The target was a protein from the Patescibacteria group that contains a DNA polymerase III delta N-terminal domain. The site was a mostly helical surface of mixed aromatic, aliphatic and charged side chains, and the design was a 63-residue minibinder with three helices.

Target sequence: MYLFYGSDVERVREKAFEWIRAARKKQPEVAYVRLAKEDLTLAALEDAASAGGLFVKRLLVLLDDPFAKSEEESASSLEEHLDMLAKSDNAIVILAPKLAASRAKKIAAKAAKAYVFDAKEREKEKGFNVGLVNALASRNRERLWLEVVRALRAGDAPEMLHGLMHWKARNLMERGSPDARALSLELLELLNTSRHKGLNLALSLEKFALSL

Starting binder: NRMSFTAFLRLAAKQFLEENGRPSSDADVDRFIRRLKRGELSAKMFADFLAHVRSLYYRMYFL

The predicted pose of the binder on its target:
């Protein structure tokens, strides 16, 4: 049983689905089941905890935001069945953004791993955004764009992101990485163009990432 | 198999052009992408397109 929780809703969800995609690549024969809050019944939980059907060895089950506010009372039954979920041979993933810390602690005590992503923890990472610099170093257009978008949504200053990206491009150039000089020059010109043409620097960073 | 990011951006551009009542042939999409890369879009159109790109990506990969 695995738990993904925290106050940074977007990041909690992103990391949970990233984990699920990685798990499905490692074992493509596994059957994937997503249960939203409205689909949660005792029968559905019992099925999720059981071995798969006649022709399926194992399930990968996502319980998607099972504690979200609802006029229905089904969410309380999940906590009564944690032992069953923890003992299951299936991979059971609980995605619980904004879950209260006291409830999360009880679930995490029974989980194989628990992952927390709070807005405060994201601010700690702001000082050195490893994901951003790694995406630039690997020339991964999609990953770089996602790291820019995520950082801007968290309230990171575009000037700090630009500075970190430019610093990394110079670092790559000093190491003799191919085309790193061109990246550094583009980042320098991007700042000047943004200042003179009135284009928002945040938009210019997204444009740079999408053009990679 | 997951769609390539290049194919994703082309899909996003096609939808954006259609939603704005503009021609959306493969040639129109190619021209739009070139204008995007060259910074030839208005600030408003660029911001609106990026909002569409973010929304489409989130719907396809996080739902």
């Amino acid at each position: 049983m695995y738990l993904f929780y925290g106050s940074d809703v977007e990041r909690v969800r992103e990391k949970a689905f990233e984990w699920i995609r990685a798990a499905r690549k490692k074992q493509p024969e596994v059957a994937y089941v997503r249960l939203a809050k409205e689909d949660l019944t005792l029968a559905a939980l019992e099925d999720a905890a059981s071995a798969g059907g006649l022709f399926v060895k194992r399930l990968l089950v996502l319980l998607d935001d099972p504690f979200a506010k609802s006029e229905e009372e089904s969410a309380s039954s999940l906590e009564e069945h944690l032992d069953m979920l923890a003992k299951s041979d299936n991979a059971i993933v609980i995605l619980a953004p904004k879950l209260a810390a006291s409830r999360a602690k009880k679930i995490a005590a029974k989980a194989a791993k628990a992952y927390v992503f709070d807005a405060k923890e994201r601010e700690k990472e702001k000082g050195f955004n490893v994901g951003l610099v790694n995406a630039l170093a690997s020339r991964n257009r999609e990953r770089l764009w996602l790291e820019v978008v995520r950082a801007l949504r968290a309230g990171d200053a575009p000037e700090m992101l630009h500075g970190l990206m430019h610093w990394k491009a110079r670092n790559l150039m000093e190491r003799g990485s191919p085309d790193a000089r061109a990246l550094s020059l583009e980042l320098l010109e991007l700042l000047n163009t943004s200042r003179h043409k009135g284009l928002n620097l945040a938009l210019s960073l997204e444009k740079f990432a999408l053009s990679l | 198999n997951r769609m390539s990011f290049t194919a994703f951006l082309r899909l996003a551009a096609k939808q954006f052009l259609e939603e704005n009542g503009r021609p959306s042939s493969d040639a129109d999409v190619d021209r739009f992408i070139r204008r995007l890369k060259r910074g030839e879009l208005s600030a408003k159109m660029f911001a609106d397109f990026l909002a569409h790109v973010r929304s489409l990506y989130y719907r396809m990969y996080f739902l």

Every structure and effect on binding here was computed, not measured. Each variant was compared with the parent sequence, the best design up to that point.

The first swap, L36F, replaced a leucine in binder helix 2 that only grazed target K207. Binding was expected to increase greatly, and the variant became the parent sequence. F36 rested against target K207 and L210, suggesting that the larger ring filled space the leucine had left open. Elsewhere, binder F62 lost contact with target E14.

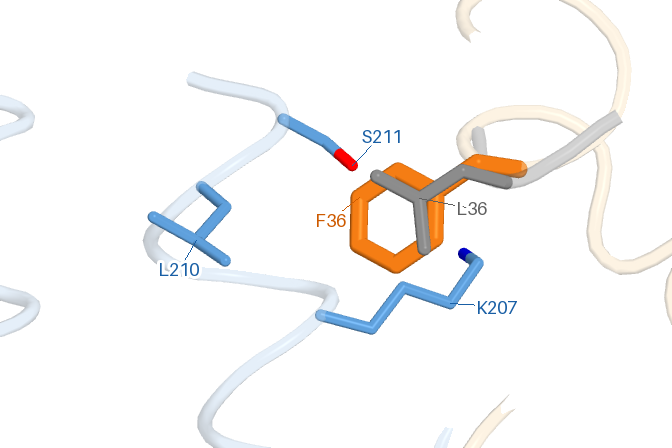
L36F beside target K207, L210 and S211, with the old side chain gray, the new one orange and target residues blue. Only one of the repeated predictions is pictured each time, with dashes for its possible hydrogen bonds; some don't hold up in repeat predictions, and the text doesn't count them.

F5N/L9P changed helix 1, where F5 lay against target R141, E142, W145 and L210, and L9 against R141. There was reason to expect much weaker binding, so the pair was dropped. The binder could not be placed reliably. Asparagine offers little nonpolar surface and proline disrupts helices, so either could have been responsible.

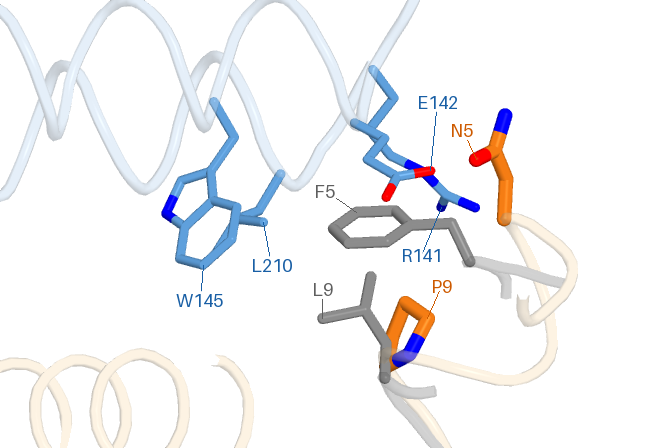
F5N/L9P overlaid on the parent's pose, near target R141, E142, W145 and L210.

In helix 3, R54F/Y58D replaced an arginine that touched target W145 and V149 and formed a salt bridge with E206, along with a tyrosine that leaned on target R153. The variant was predicted to lower affinity sharply and was set aside. It had no dependable bound structure, though losing both the salt bridge and the tyrosine's packing was a plausible cause.

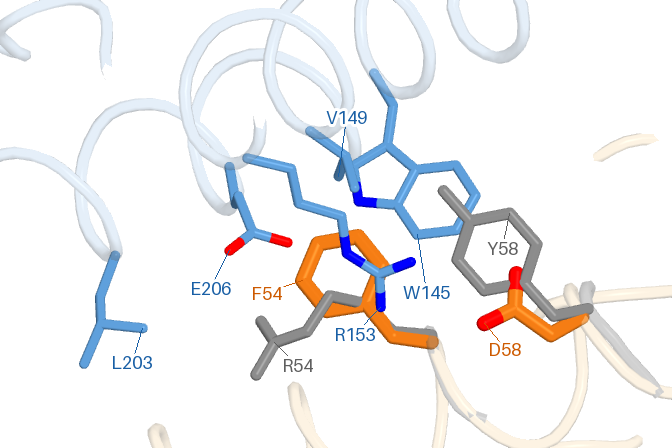
R54F/Y58D overlaid on the parent's pose, near target W145, V149, R153 and E206.

F5Y/R54V added a hydroxyl to the ring beside target W145 and L210, and shortened the side chain that paired with target E206. The computed verdict was greatly weakened binding, and the parent sequence stayed. The binder's position was again uncertain. Valine cannot form a salt bridge, and burying a hydroxyl may have added to the cost.

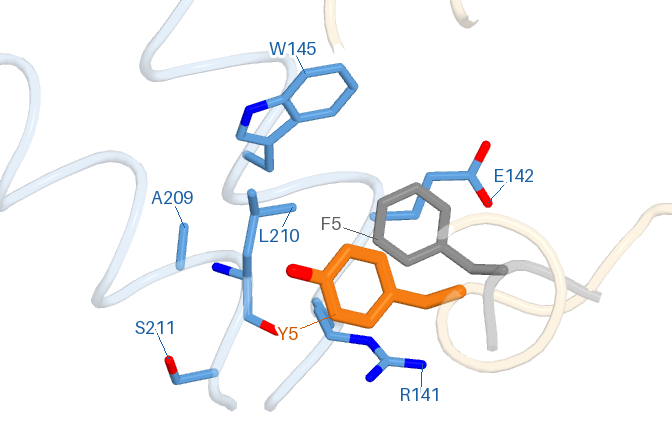
F5Y overlaid on the parent's pose, among target R141, E142, W145 and L210.

T6H/L50Y altered a helix 1 threonine hydrogen-bonded to target R141 and a helix 3 leucine nestled against target L203 and E206. After these swaps, the binder showed a large loss in predicted affinity, and neither was kept. No trustworthy arrangement emerged, perhaps because one or both rings were too bulky.

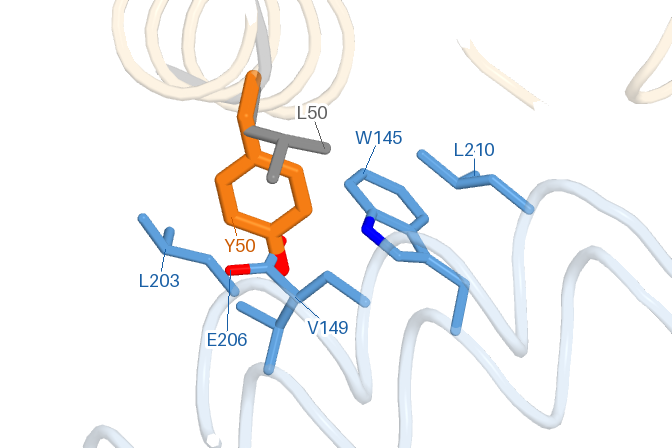
L50Y overlaid on the parent's pose, near target L203, E206 and L210.

A47S/V53W changed two helix 3 residues: A47 brushed target L203, and V53 sat against target W145. Binding was expected to fall steeply, so the parent sequence stood. S47 still skimmed L203, while W53 reached both W145 and L210. However, binder F5 lost target W145 and binder R54 lost target V149. The tryptophan may have crowded its neighbors, though the serine's part could not be separated.

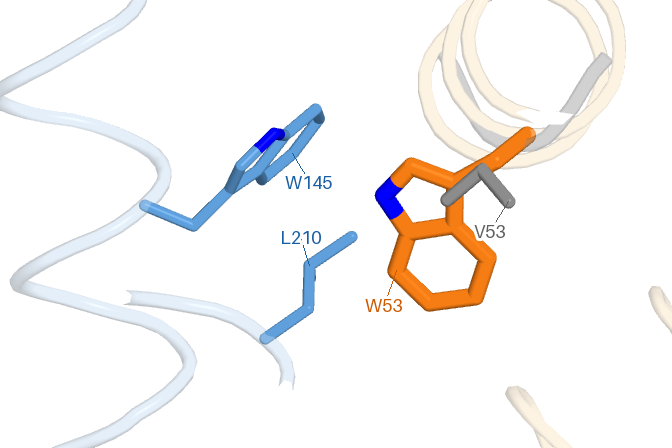
V53W beside target W145 and L210.

Also in helix 3, F46Q/Y57K replaced two aromatics. F46 touched target K207, while Y57 lay across target E142, W145 and L146 and hydrogen-bonded to E142. The prediction pointed to much weaker binding, and the variant was discarded. Q46 still met K207. K57 kept W145 and formed a salt bridge with E142 but lost L146, and binder R54 slipped off W145. A charge pair may have been a poor substitute for a broad ring.

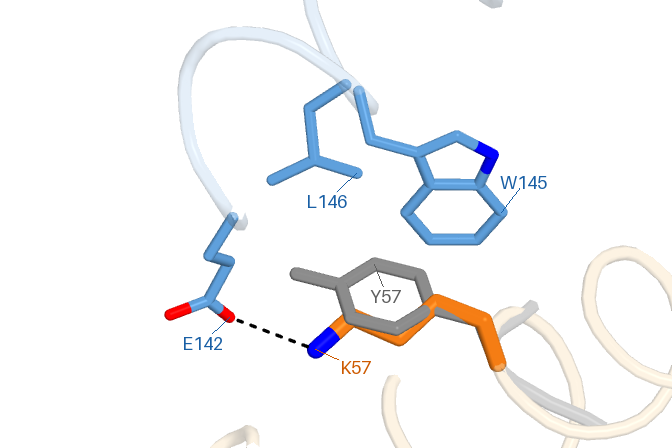
Y57K beside target E142, W145 and L146.

V53Y, on its own, enlarged the valine resting on target W145. It was modelled as roughly preserving affinity and was not adopted. Y53 touched target W145 and L210, but binder F5 lost W145 and binder T6 lost its hydrogen bond to target R141. Gains and losses may have cancelled, and a ring at this position was evidently not always harmful.

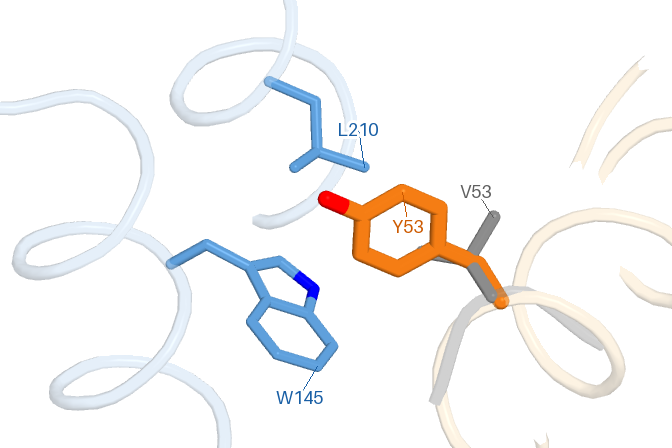
V53Y beside target W145 and L210.

R59E/F62G reversed a charge in helix 3 and removed a ring from the following loop. Neither old residue had a steady target contact. The computed result was improved binding, and both swaps entered the parent sequence. E59 lightly touched target F17, R21 and Y32, G62 grazed E14, F17 and R21, and binder Y58 gained packing against F17. Negative charge may have suited the nearby arginine, or glycine may have let the tail settle.

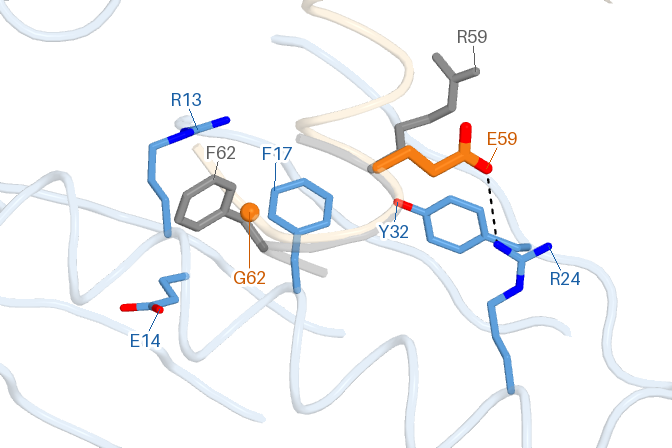
R59E/F62G near target R13, E14, F17 and Y32.

Y61A trimmed a helix 3 tyrosine that scarcely reached target R21. The binder lost predicted affinity, so the tyrosine stayed. A61 made a similarly faint contact, and binder F46 gained one with target L203. These contacts did not explain the loss.

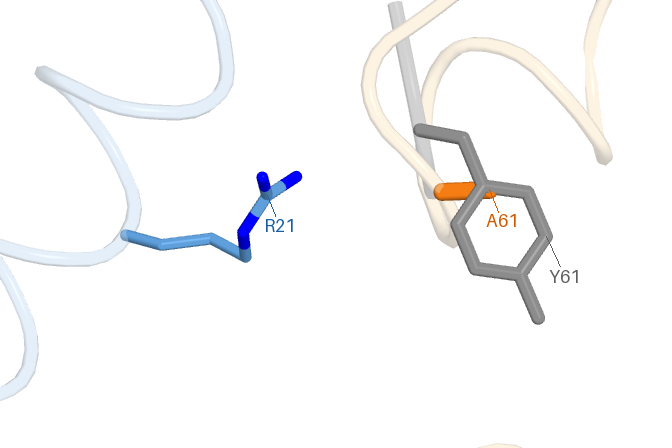
Y61A beside target R21.

F46W/L50K enlarged the ring against target K207 and put a charge in place of the leucine against target L203 and E206. Binding was expected to decrease greatly, and the pair was left behind. W46 spread over target E206, K207 and L210, and K50 kept the leucine's partners, but binder K37 lost a backbone hydrogen bond to K207. Crowding by tryptophan or partial burial of lysine could have outweighed the added contact.

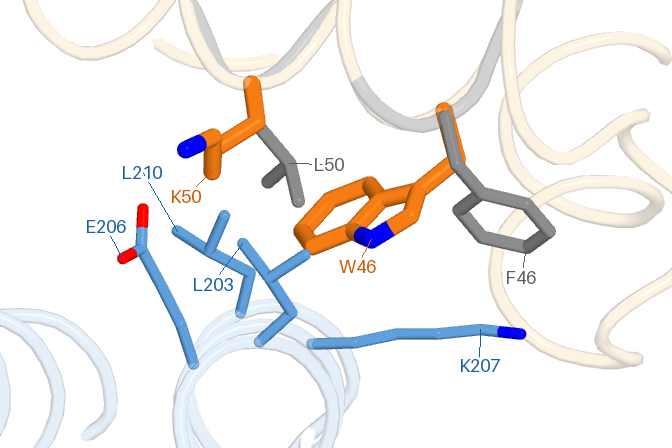
F46W/L50K among target L203, E206, K207 and L210.

F46V/Y58S shrank the same ring beside target K207, together with a tyrosine that now packed against target R13 and F17 and hydrogen-bonded to R13. There was reason to expect stronger binding, and this variant became the parent sequence. V46 and binder A43 both met L199 in a target loop, while S58 kept only F17. Smaller side chains may have let helix 3 seat better, though neither swap was tested alone. Binder K37 lost its backbone bond here too, so that bond seemed dispensable.

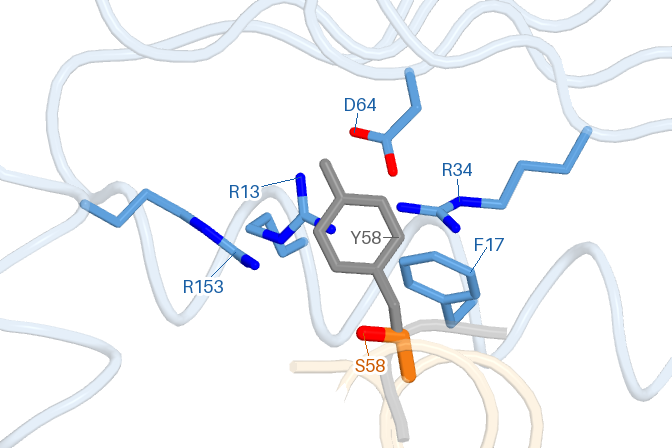
Y58S near target R13, F17, R34 and R153.

T6D placed an acid where threonine had hydrogen-bonded to target R141. It was predicted to leave affinity about the same and was not carried forward. D6 formed a salt bridge with R141, probably trading one polar interaction for another of similar worth.

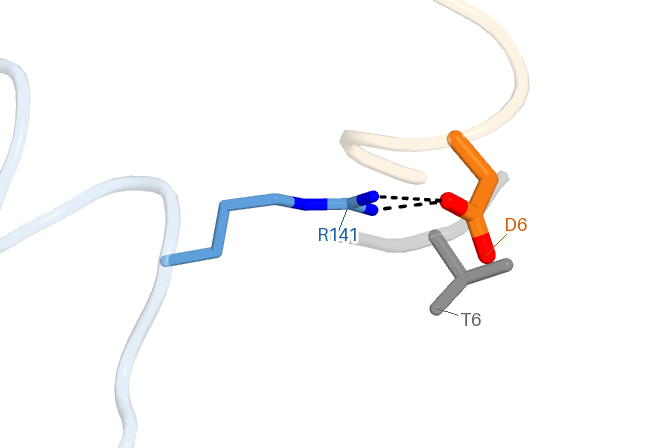
T6D beside target R141.

E59D/L63N shortened the glutamate that skimmed target F17, R21 and Y32, and replaced the binder's terminal leucine. L63 had packed against target W145, L146 and V149, with backbone hydrogen bonds to R13 and R153. The computed call was weakened binding, leaving the parent sequence in place. D59 formed a salt bridge with target R34, which binder S58 also touched, but N63 retained only L146 and the R153 bond. Lost nonpolar packing at the tail was a likely cost.

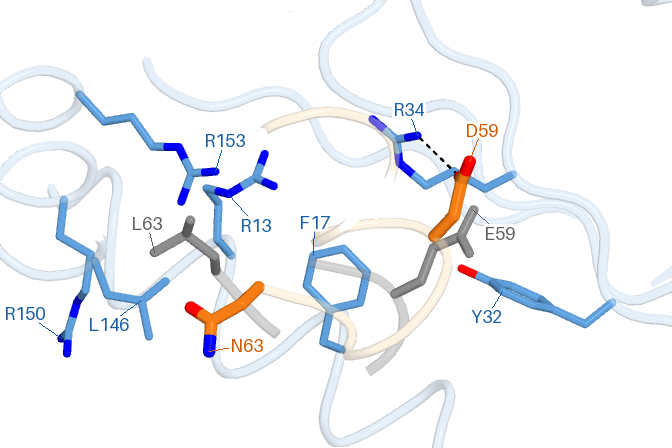
E59D/L63N near target R13, R34, L146 and R153.

L9F/L63Y exchanged two leucines for aromatics: L9 touched target R141 and L210, and L63 covered target W145, L146 and V149. Predicted affinity remained about level with the parent sequence, which was retained. F9 kept only L210. Y63 gave up W145, V149 and the backbone bonds, but packed against target L146 and R150 and hydrogen-bonded to R150. Binder S55 also gained a hydrogen bond to target R34, so new contacts may have offset the losses.

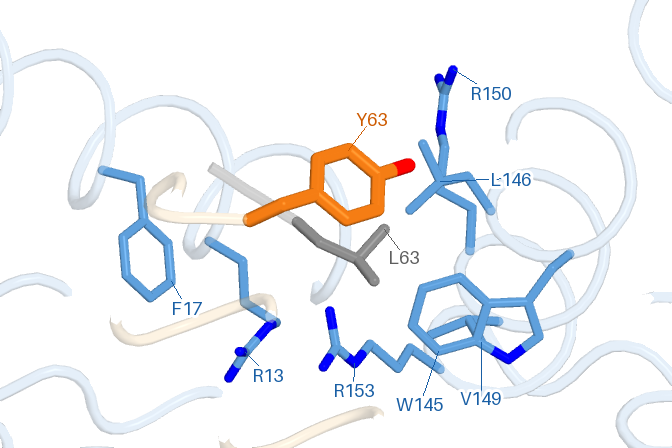
L63Y near target W145, L146, V149 and R150.

The best design overall carried L36F/F46V/Y58S/R59E/F62G. It was predicted to bind far better than the start, with a confidently modelled interface.

Final binder: NRMSFTAFLRLAAKQFLEENGRPSSDADVDRFIRRFKRGELSAKMVADFLAHVRSLYSEMYGL

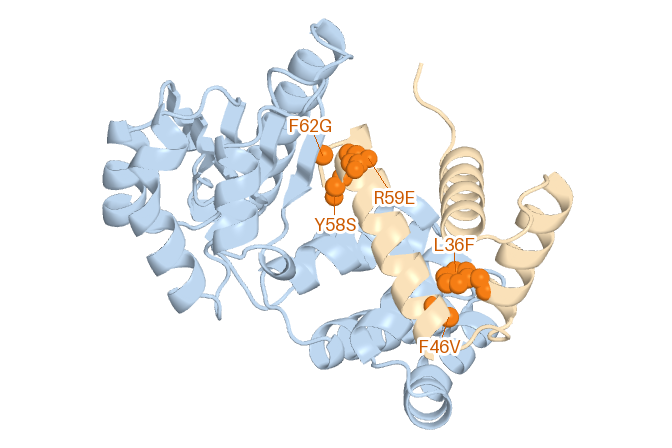
The final complex, with the target pale blue, the binder pale orange and side chains that differ from the start as orange spheres.

Against this target, the predictions favored nonpolar cover around W145 and L210. Binder F5 touched both, with V53, Y57 and L63 gathered around W145, and L9 and F36 on L210. Phenylalanine at binder position 36 was the only swap to improve predicted binding by itself. The preferred designs also kept phenylalanine at 5, leucine at 50, tyrosine at 57 and 61, and a sizeable side chain at 63. Among polar contacts, they paired binder R2 and Y57 with target E142 and binder R54 with target E206, while either threonine or aspartate at 6 suited target R141.

The predictions also favored small residues at binder positions 46 and 58 together, and glutamate at 59 with glycine at 62. The swaps to avoid were mostly judged in pairs, so individual blame remained uncertain. They included proline in helix 1, replacing R54, stripping the rings from 5, 57 or 61, tryptophan at 46 or 53, tyrosine or lysine at 50, and asparagine at 63. No variant that gained a salt bridge was predicted to bind better than its parent sequence.